# Edits to an antibody Fv against a thermonuclease family protein

An exposed lysine, flanked by an arginine and a second lysine, marks a positively charged site on the β-strands of a thermonuclease family protein from an Omnitrophica bacterium. A leucine offers a nonpolar surface nearby. All structures and binding outcomes described here are computational estimates, and none has been measured.

Target sequence: MTQTQRNTTLTLLLLTAAIVGALVERTPSPSSQIPTDQALSGTVLTVADGDTMTLRVDGQKVKVRLQGIDCPERQQAYGQEAGDFIREQVQGEQVEVRKLGVDQYDRVLGEVFLNGENLNKELLREGLAWWYEKHARDRTDYRDLQDEAKREGRGLWSDPDAIPPWEFRWKERE

Starting Fv: VH: QVQLVQSGAEVKKPGASVKVSCKASGYTFTDSFINWVRQAPGQGLEWMGEIVPESALTYYDEKFQGRVTMTRDTSISTAYMELSRLRSDDTAVYYCAREDVESLGGYDYWGQGTTVTVSS VL: DIQMTQSPSFLSASVGDRVTITCRASQSIDSNLAWYQQKPEKAPKRLIYKASNLASGVPSRFSGSGSGTEFTLTISSLQPEDFATYYCQQMPGVPPTFGQGTKLEIK

This is the structural model for those sequences.
């Protein structure tokens, strides 16, 4: 079985699970995973890339950056796939956000949940994002998900010459 | 260069409809929001609504709910605003504007405007 | 809806003057305010975003300040090309309302 065939199989299984999850009556599960003073929820208006989206929260537009991960850039290998993975699931849907901070660009930094599923973790698990150790050193759960994706050759880890997005951005600046 | 180019001036009778087009270029059309703003002669700016080109989601000012329809065709990077049951007080210049999604700090590019005159 | 009230509605000033236009929101909008300049028969042009950030290509004589409910646009040394109407807009509220405008005439 080739690396591509395993990734295709896992993608289909995740899509099937998402479809079944969408058919199941939604319960207020996300609230129990997010502290009340850190929670916000809204409708996803756009997905800029795998780790950046814009929500409508109580009528206002809010930019959200998925904390602790870094997806490939749009022009980078697997950048389109990371964006598509998120967009296909969340575009137009209501999501819950565990707010962890706000950056210098007024983006809410957080973990994004769809029907109880942590999308930051799903991106790592599928090999569609890098654990961003510089900003999430204490997230050994993120590291473990990344390591699992590497061992299984998922997504971007099917390329032995994969480079992280921060290195790609440095080269693009030149 | 980001550019929004609107359709030409329209003269309409009361009770008719008008559809204004806004063709975007110089950026990925589905990455941003398109807002419609009108300005009656000698008056200020009035927000009418927005469309999300990626999903076609719309949100209208209550004042226009039921008379306005905003659409788009992503294959030609074009947004449309249709206003029905026109009245004389709908006489205005109609603008499309692109939202600055990086800052969410307003509209960084505007179309040239489309004059709609409603008269008997 | 958030009401945006500008003052003054009309202002006459001379080249070289320091001009101040005020915008007041009916409730706090934090720093979510933009300023636009509109010349006769032209589309608006954004001058300031997020209350105090100068938009690209806008002369440095323009500046914005304020937060909460009170906001100010300042032109430090008025130029002949600054004859225009100025609008504030609250963002990202819905509807994202505009002030009624301030018409600036150059003596």
């Amino acid at each position: 079985m080739t690396q591509t065939q395993r990734n295709t199989t896992l993608t289909l299984l995740l899509l099937t699970a998402a479809i079944v999850g969408a058919l199941v009556e939604r319960t207020p599960s996300p609230s129990s995973q997010i502290p009340t003073d850190q929670a916000l929820s809204g409708t996803v208006l756009t997905v800029a890339d795998g780790d950046t989206m814009t929500l409508r929260v109580d009528g206002q537009k809010v930019k959200v950056r998925l904390q602790g991960i870094d997806c490939p850039e749009r022009q980078q290998a697997y950048g389109q796939e990371a964006g598509d993975f998120i967009r296909e699931q969340v575009q137009g849907e209501q999501v819950e956000v565990r707010k962890l901070g706000v950056d210098q660009y007024d983006r809410v930094l957080g973990e994004v949940f769809l029907n109880g599923e942590n999308l930051n973790k799903e991106l790592l698990r599928e090999g569609l994002a890098w654990w961003y150790e510089k900003h999430a050193r204490d997230r050994t759960d993120y590291r473990d998900l990344q390591d699992e994706a590497k061992r299984e050759g998922r997504g971007l880890w099917s390329d032995p010459d994969a480079i992280p997005p921060w290195e790609f951005r440095w080269k693009e600046r030149e | 260069q980001v550019q929004l180019v609107q359709s030409g001036a329209e003269v309409k009778k009361p009770g008719a409809s008008v559809k204004v087009s806004c063709k975007a270029s110089g950026y990925t059309f589905t990455d941003s929001f398109i807002n419609w703003v009108r300005q009656a002669p000698g008056q200020g700016l009035e927000w009418m609504g927005e469309i999300v080109p990626e999903s076609a989601l719309t949100y209208y000012d209550e004042k226009f709910q039921g008379r306005v329809t905003m659409t788009r065709d992503t294959s030609i990077s074009t947004a449309y605003m249709e206003l029905s049951r026109l009245r004389s007080d709908d006489t205005a210049v109609y603008y499309c504007a692109r939202e600055d999604v990086e800052s969410l700090g307003g509209y960084d590019y505007w179309g040239q405007g489309t004059t709609v005159t409603v008269s008997s | 809806d958030i009401q945006m009230t500008q003052s003054p509605s009309f202002l006459s000033a001379s080249v070289g003057d320091r001009v101040t236009i005020t915008c007041r929101a009916s409730q706090s909008i934090d720093s979510n305010l933009a300023w636009y300049q509109q010349k006769p028969e032209k589309a608006p042009k954004r001058l300031i975003y997020k209350a105090s950030n100068l938009a690209s290509g806008v002369p440095s004589r323009f500046s914005g300040s304020g937060s909460g409910t009170e906001f100010t646009l300042t032109i430090s040394s008025l130029q002949p090309e600054d004859f225009a109407t100025y609008y504030c807009q609250q963002m990202p509220g819905v509807p994202p309302t505009f002030g009624q405008g301030t018409k600036l005439e150059i003596k």

Numbering is sequential along each chain. Binder residues carry the prefix VH or VL, and unprefixed residues belong to the target. Each step edits the parent, the best design so far.

In the starting model, VH E50 forms salt bridges with R56 and K61, and VH E99 also pairs with K61. VH F33 and VH V52 rest against L45, while CDR-H3 runs alongside K63 and CDR-L3 meets the loop at G59.

## Step 1: VH E54Y

Under VH E54Y, predicted binding is essentially unaffected. The CDR-H2 glutamate lies against R87 and Q91 and forms a salt bridge with R87. Tyrosine keeps the packing without the charge pair. VH S55 leaves Q91, while VH Y59 reaches R56 and VH L104 reaches T54, so gains may offset losses.

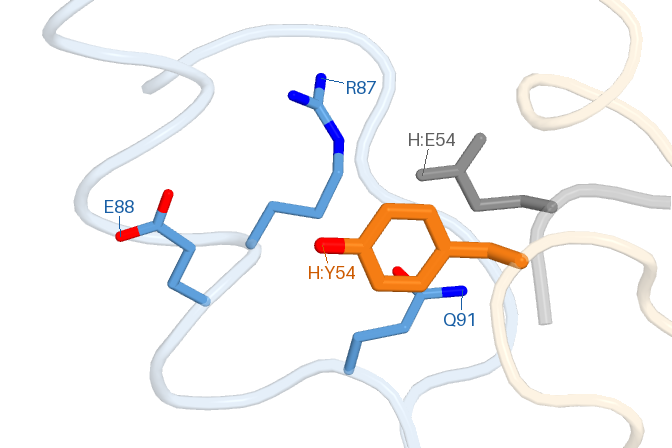
VH E54Y, with the old side chain gray, the new one orange, and target residues R87, E88 and Q91 blue. Here and below, any dashes link polar atoms that lie close in one sampled model; the text follows the consensus of the predictions, so the two can differ.

## Step 2: VH S55Y

VH S55Y is expected to leave the binder on par with the parent. Serine touches Q91, whereas tyrosine also covers V44, L45 and G92 and hydrogen-bonds to the R87 backbone. The neighbouring VH E54 loses its salt bridge, which may cancel the benefit of the wider footprint.

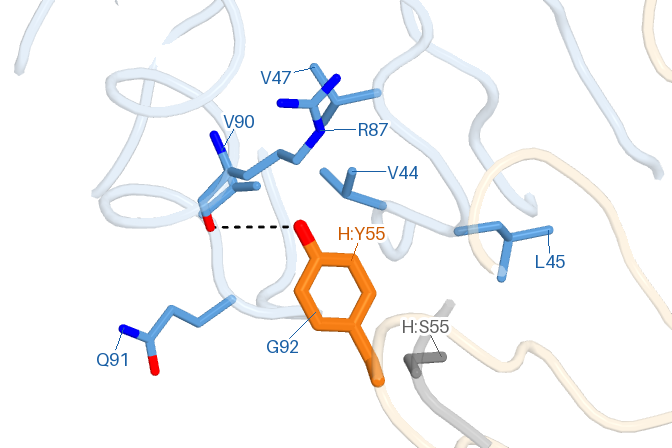
VH S55Y with target residues V44, L45, R87, Q91 and G92.

## Step 3: VH E54Q

The prediction for VH E54Q is an improvement. Glutamine gives up the R87 salt bridge but adds packing against T46 and a hydrogen bond to the V47 backbone, and its own backbone bonds to Q91. Elsewhere, VH E102 loses its salt bridge with K63. Since tyrosine also removes the charge without benefit, the new polar fit is the likelier cause. This variant becomes the parent.

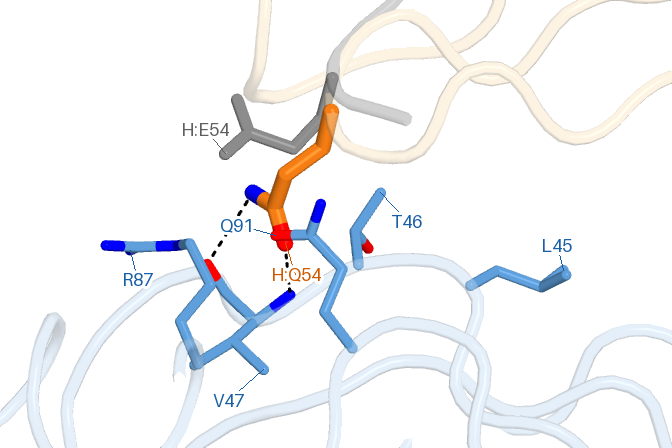
VH E54Q with target residues T46, V47, R87 and Q91.

## Step 4: VH E102Y

Against the parent, the VH E102Y variant ties on predicted affinity. This CDR-H3 position keeps its backbone hydrogen bond to K63, and tyrosine adds contact with A48 and a hydrogen bond to R74. However, VH V101 loses its bond to K63 and VH E99 its packing against K61, suggesting an even trade.

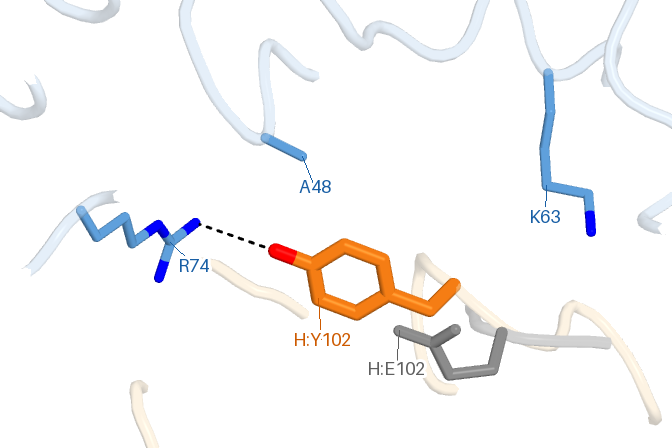
VH E102Y with target residues A48, K63 and R74.

## Step 5: VL V94I

With VL V94I in place, the binder is predicted to match the parent. The CDR-L3 valine sits against G59, and the longer isoleucine also reaches R56. That extra surface appears to add little.

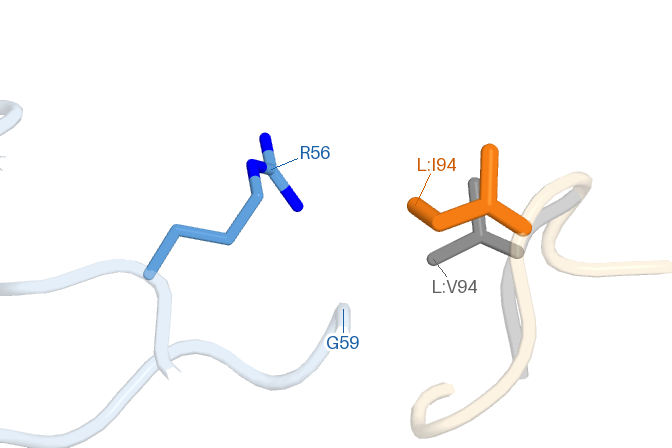
VL V94I with target residues R56 and G59.

## Step 6: VH F33T

What VH F33T does to modelled binding is weaken it. The CDR-H1 phenylalanine spans L45, T46, T54 and K61, whereas threonine only grazes K61. A broad ring probably suits this patch because it can cover both the leucine and the aliphatic stem of the lysine. The parent keeps phenylalanine.

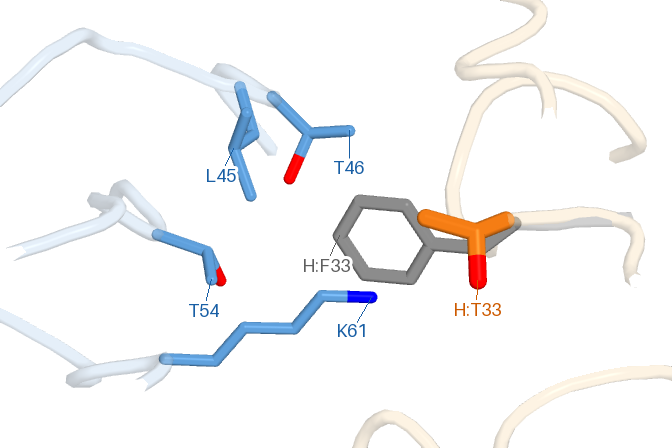
VH F33T with target residues L45, T46, T54 and K61.

## Step 7: VH E50R

Under VH E50R, predicted binding is far worse. The parent's CDR-H2 glutamate pairs with both R56 and K61. The variant cannot be placed reliably on the target, so its contacts are unknown. Arginine presumably removes both salt bridges and brings a long, positive side chain up against two like charges.

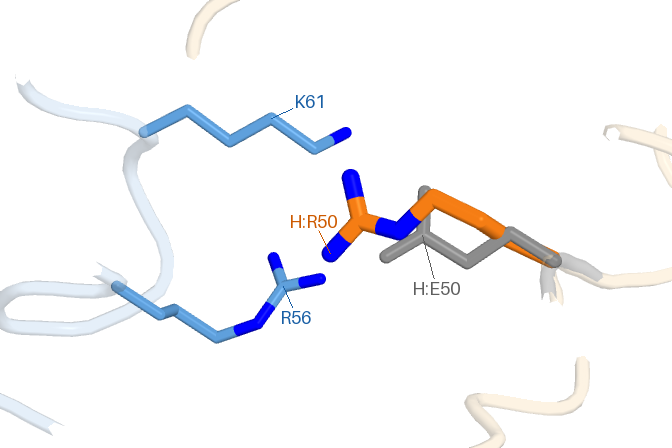
VH E50R laid onto the parent's pose, with target residues R56 and K61.

## Step 8: VL V94S

In terms of predicted binding, VL V94S leaves the binder level with the parent. Valine's packing against G59 gives way to glancing contact with G59 and T2, the pose shifts, and VH Y59 meets R56. Taken with the isoleucine result, this suggests a tolerant position.

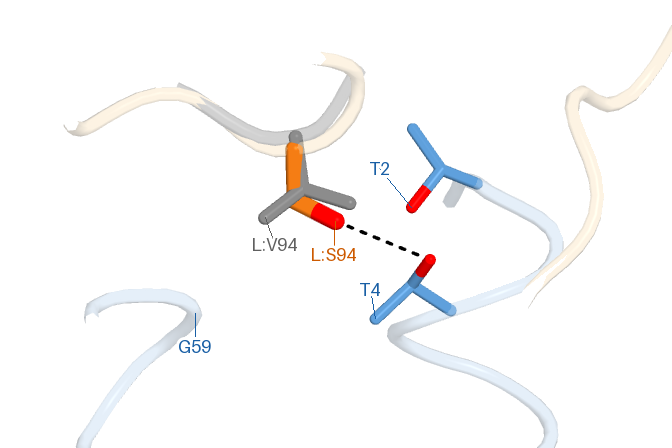
VL V94S with target residues T2, T4 and G59, the parent laid onto the new pose.

## Step 9: VH D31Y

The computed result for VH D31Y is a neutral change. The CDR-H1 aspartate forms a salt bridge with R74, and tyrosine lies against that arginine instead. VH S55 gains a hydrogen bond to the L45 backbone, while CDR-H3 loses some contact with K61 and K63. The charge pair at this target loop seems replaceable.

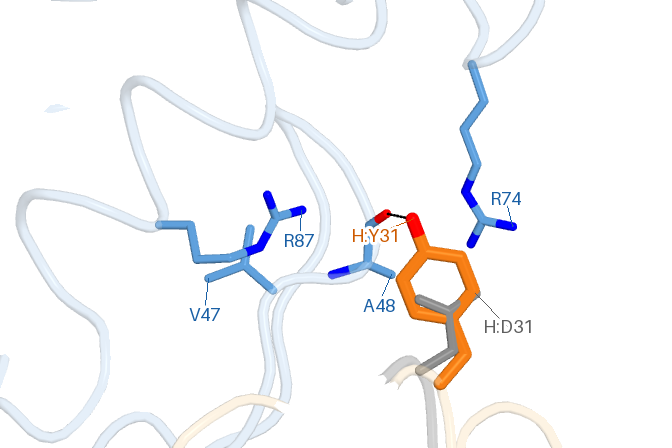
VH D31Y with target residues V47, A48, R74 and R87.

## Step 10: VH E50Y

Against the parent, the VH E50Y variant loses heavily on predicted affinity. Tyrosine cannot reproduce the salt bridges to R56 and K61, and no dependable pose emerges. Because a neutral residue fares badly too, repulsion alone cannot explain this position. Loss of the acid, added bulk, or both would fit the two replacements.

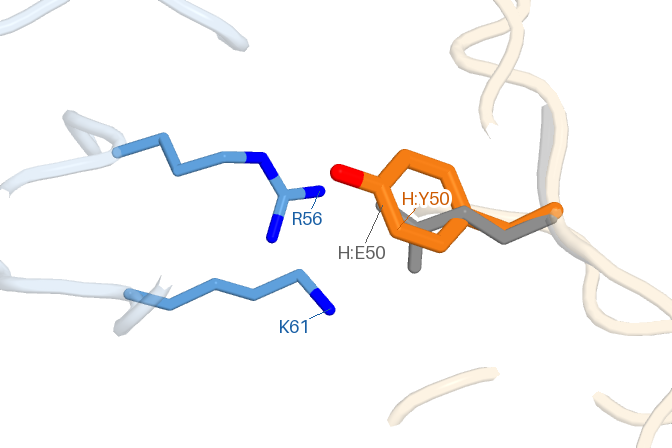
VH E50Y laid onto the parent's pose, with target residues R56 and K61.

## Step 11: VH V52F

With VH V52F in place, the binder is predicted to underperform the parent by a wide margin. The CDR-H2 valine fits against L45, but the variant's placement is uncertain. Both side chains are hydrophobic, so the likely problem is a ring too large for the space.

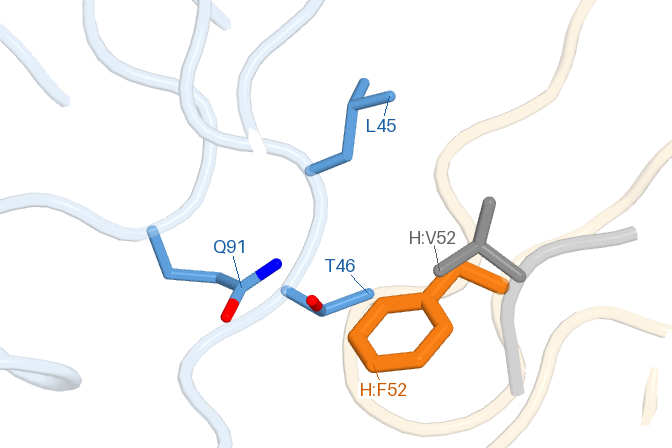
VH V52F with target residues L45, T46 and Q91.

## Step 12: VH T28D

VH T28D leaves computed binding much as it is. Threonine and aspartate alike only brush R74 from CDR-H1. The added negative charge forms no salt bridge, probably because it lies too far out on the rim.

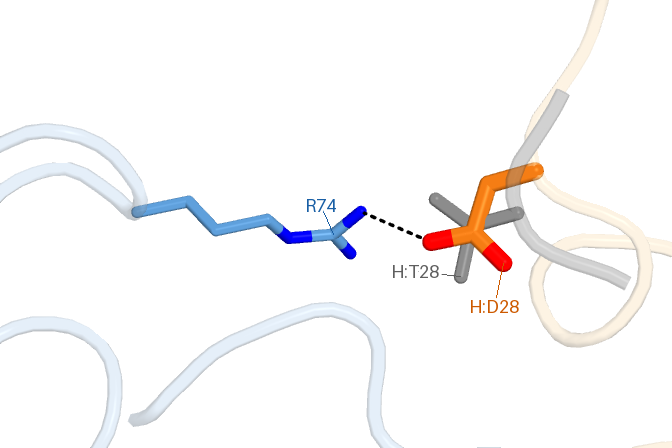
VH T28D with target residue R74.

## Step 13: VL P92F

Under VL P92F, predicted binding is better. Both proline and phenylalanine contact Q60 from CDR-L3. Elsewhere, VH Y59 gains packing against L45 and R56, while VH E99 loses its packing against K61 and VH V101 its bond to K63. The ring may cover Q60 more fully, or removing proline may let the loop relax, but the contacts do not settle the cause. The edit joins VH E54Q in the parent.

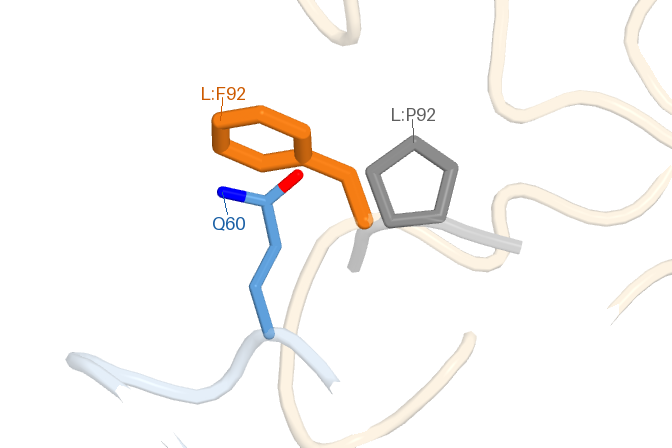
VL P92F with target residue Q60.

## Step 14: VL S31N

VL S31N is expected to keep the binder on par with the parent. Neither serine nor asparagine makes lasting contact with the target from this CDR-L1 position, which plausibly explains the lack of effect.

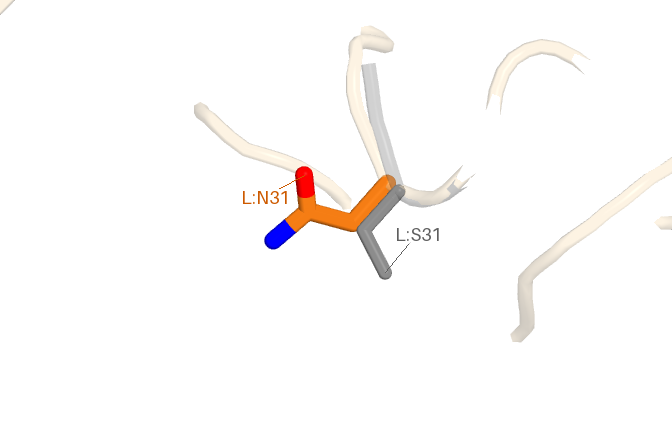
VL S31N, with no target residue close enough to be drawn.

## Step 15: VH L57I

The prediction for VH L57I is a neutral change. Leucine and isoleucine both rest against L45 from CDR-H2. They are alike in size and hydrophobicity, and the different branching seems unimportant here.

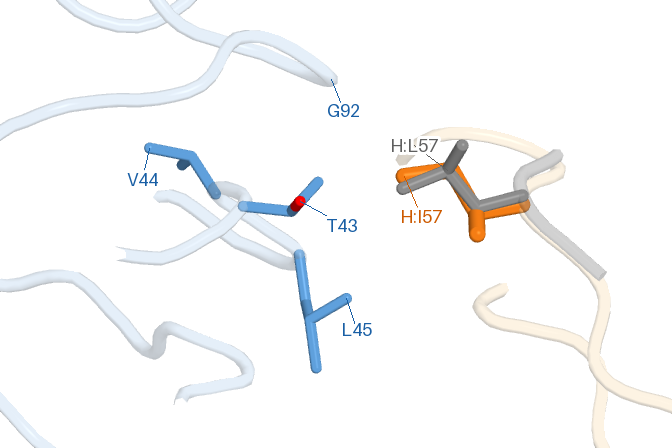
VH L57I with target residues T43, V44, L45 and G92.

## Step 16: VL G93K

Against the parent, the VL G93K variant wins on predicted affinity. Glycine scarcely reaches G59, whereas lysine lies along G59 and Q60, and the adjacent VL V94 gains a backbone-to-backbone hydrogen bond with G59. VH Y59 loses its contacts with L45 and R56. The lysine forms no salt bridge, so the gain probably reflects packing and a better-seated CDR-L3. The edit is carried forward.

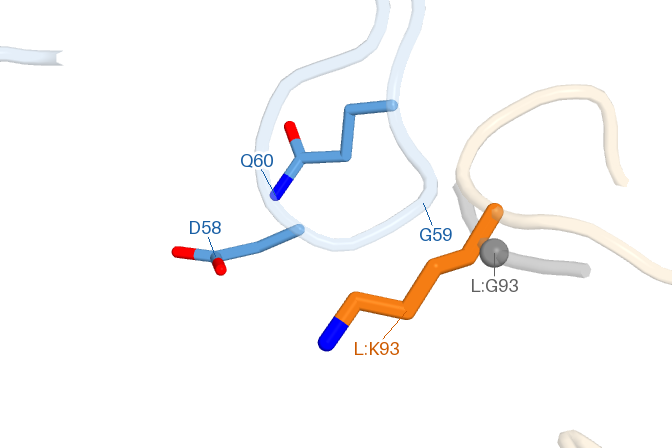
VL G93K with target residues D58, G59 and Q60.

## Step 17: VH E102Q

With VH E102Q in place, the binder matches the parent in modelled affinity. The glutamate has no salt bridge left to lose, and its backbone hydrogen bond to K63 persists with glutamine, as it does with tyrosine. This position apparently contributes mostly through its main chain.

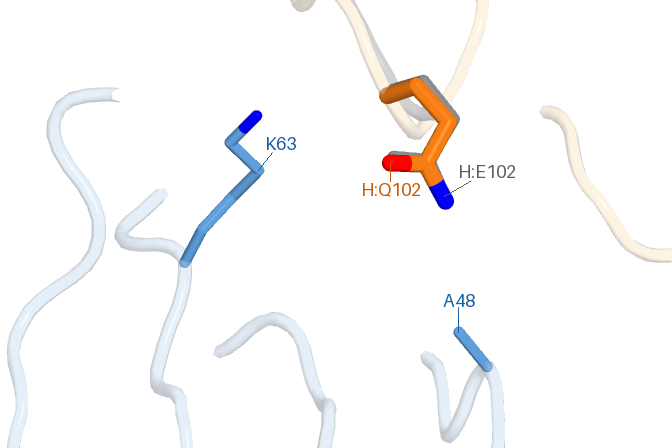
VH E102Q with target residues A48 and K63.

## VH E54Q, VL P92F and VL G93K together

The best design of the series carries these three edits. It is predicted to bind far better than the starting Fv, and its interface is modelled with confidence.

Final Fv: VH: QVQLVQSGAEVKKPGASVKVSCKASGYTFTDSFINWVRQAPGQGLEWMGEIVPQSALTYYDEKFQGRVTMTRDTSISTAYMELSRLRSDDTAVYYCAREDVESLGGYDYWGQGTTVTVSS VL: DIQMTQSPSFLSASVGDRVTITCRASQSIDSNLAWYQQKPEKAPKRLIYKASNLASGVPSRFSGSGSGTEFTLTISSLQPEDFATYYCQQMFKVPPTFGQGTKLEIK

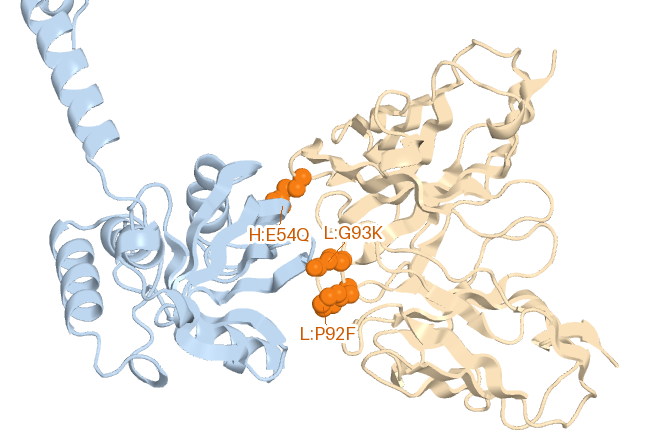
The whole complex, with the target pale blue, the binder pale orange and the side chains that differ from the start as orange spheres.

## What the target wants from a binder

At the centre of the interface, the predictions favor an acid at VH 50 to pair with R56 and K61, an aromatic ring at VH 33 across L45, T46 and K61, and a compact hydrophobic residue at VH 52 against L45. VH E99 and VH L104 also engage the target's lysines, although neither is varied here.

Around that centre, they favor glutamine at VH 54, hydrogen-bonded to the V47 backbone and to Q91. In CDR-L3, they favor phenylalanine at VL 92 against Q60 and lysine at VL 93 along G59 and Q60, with the backbone of VL 94 bonded to G59.

VH 28, 31, 55, 57 and 102 and VL 31 and 94 tolerate the replacements tried, and extra contacts there bring no clear predicted gain. The changes to avoid are a basic or bulky neutral residue at VH 50, a large ring at VH 52 and a small polar side chain at VH 33.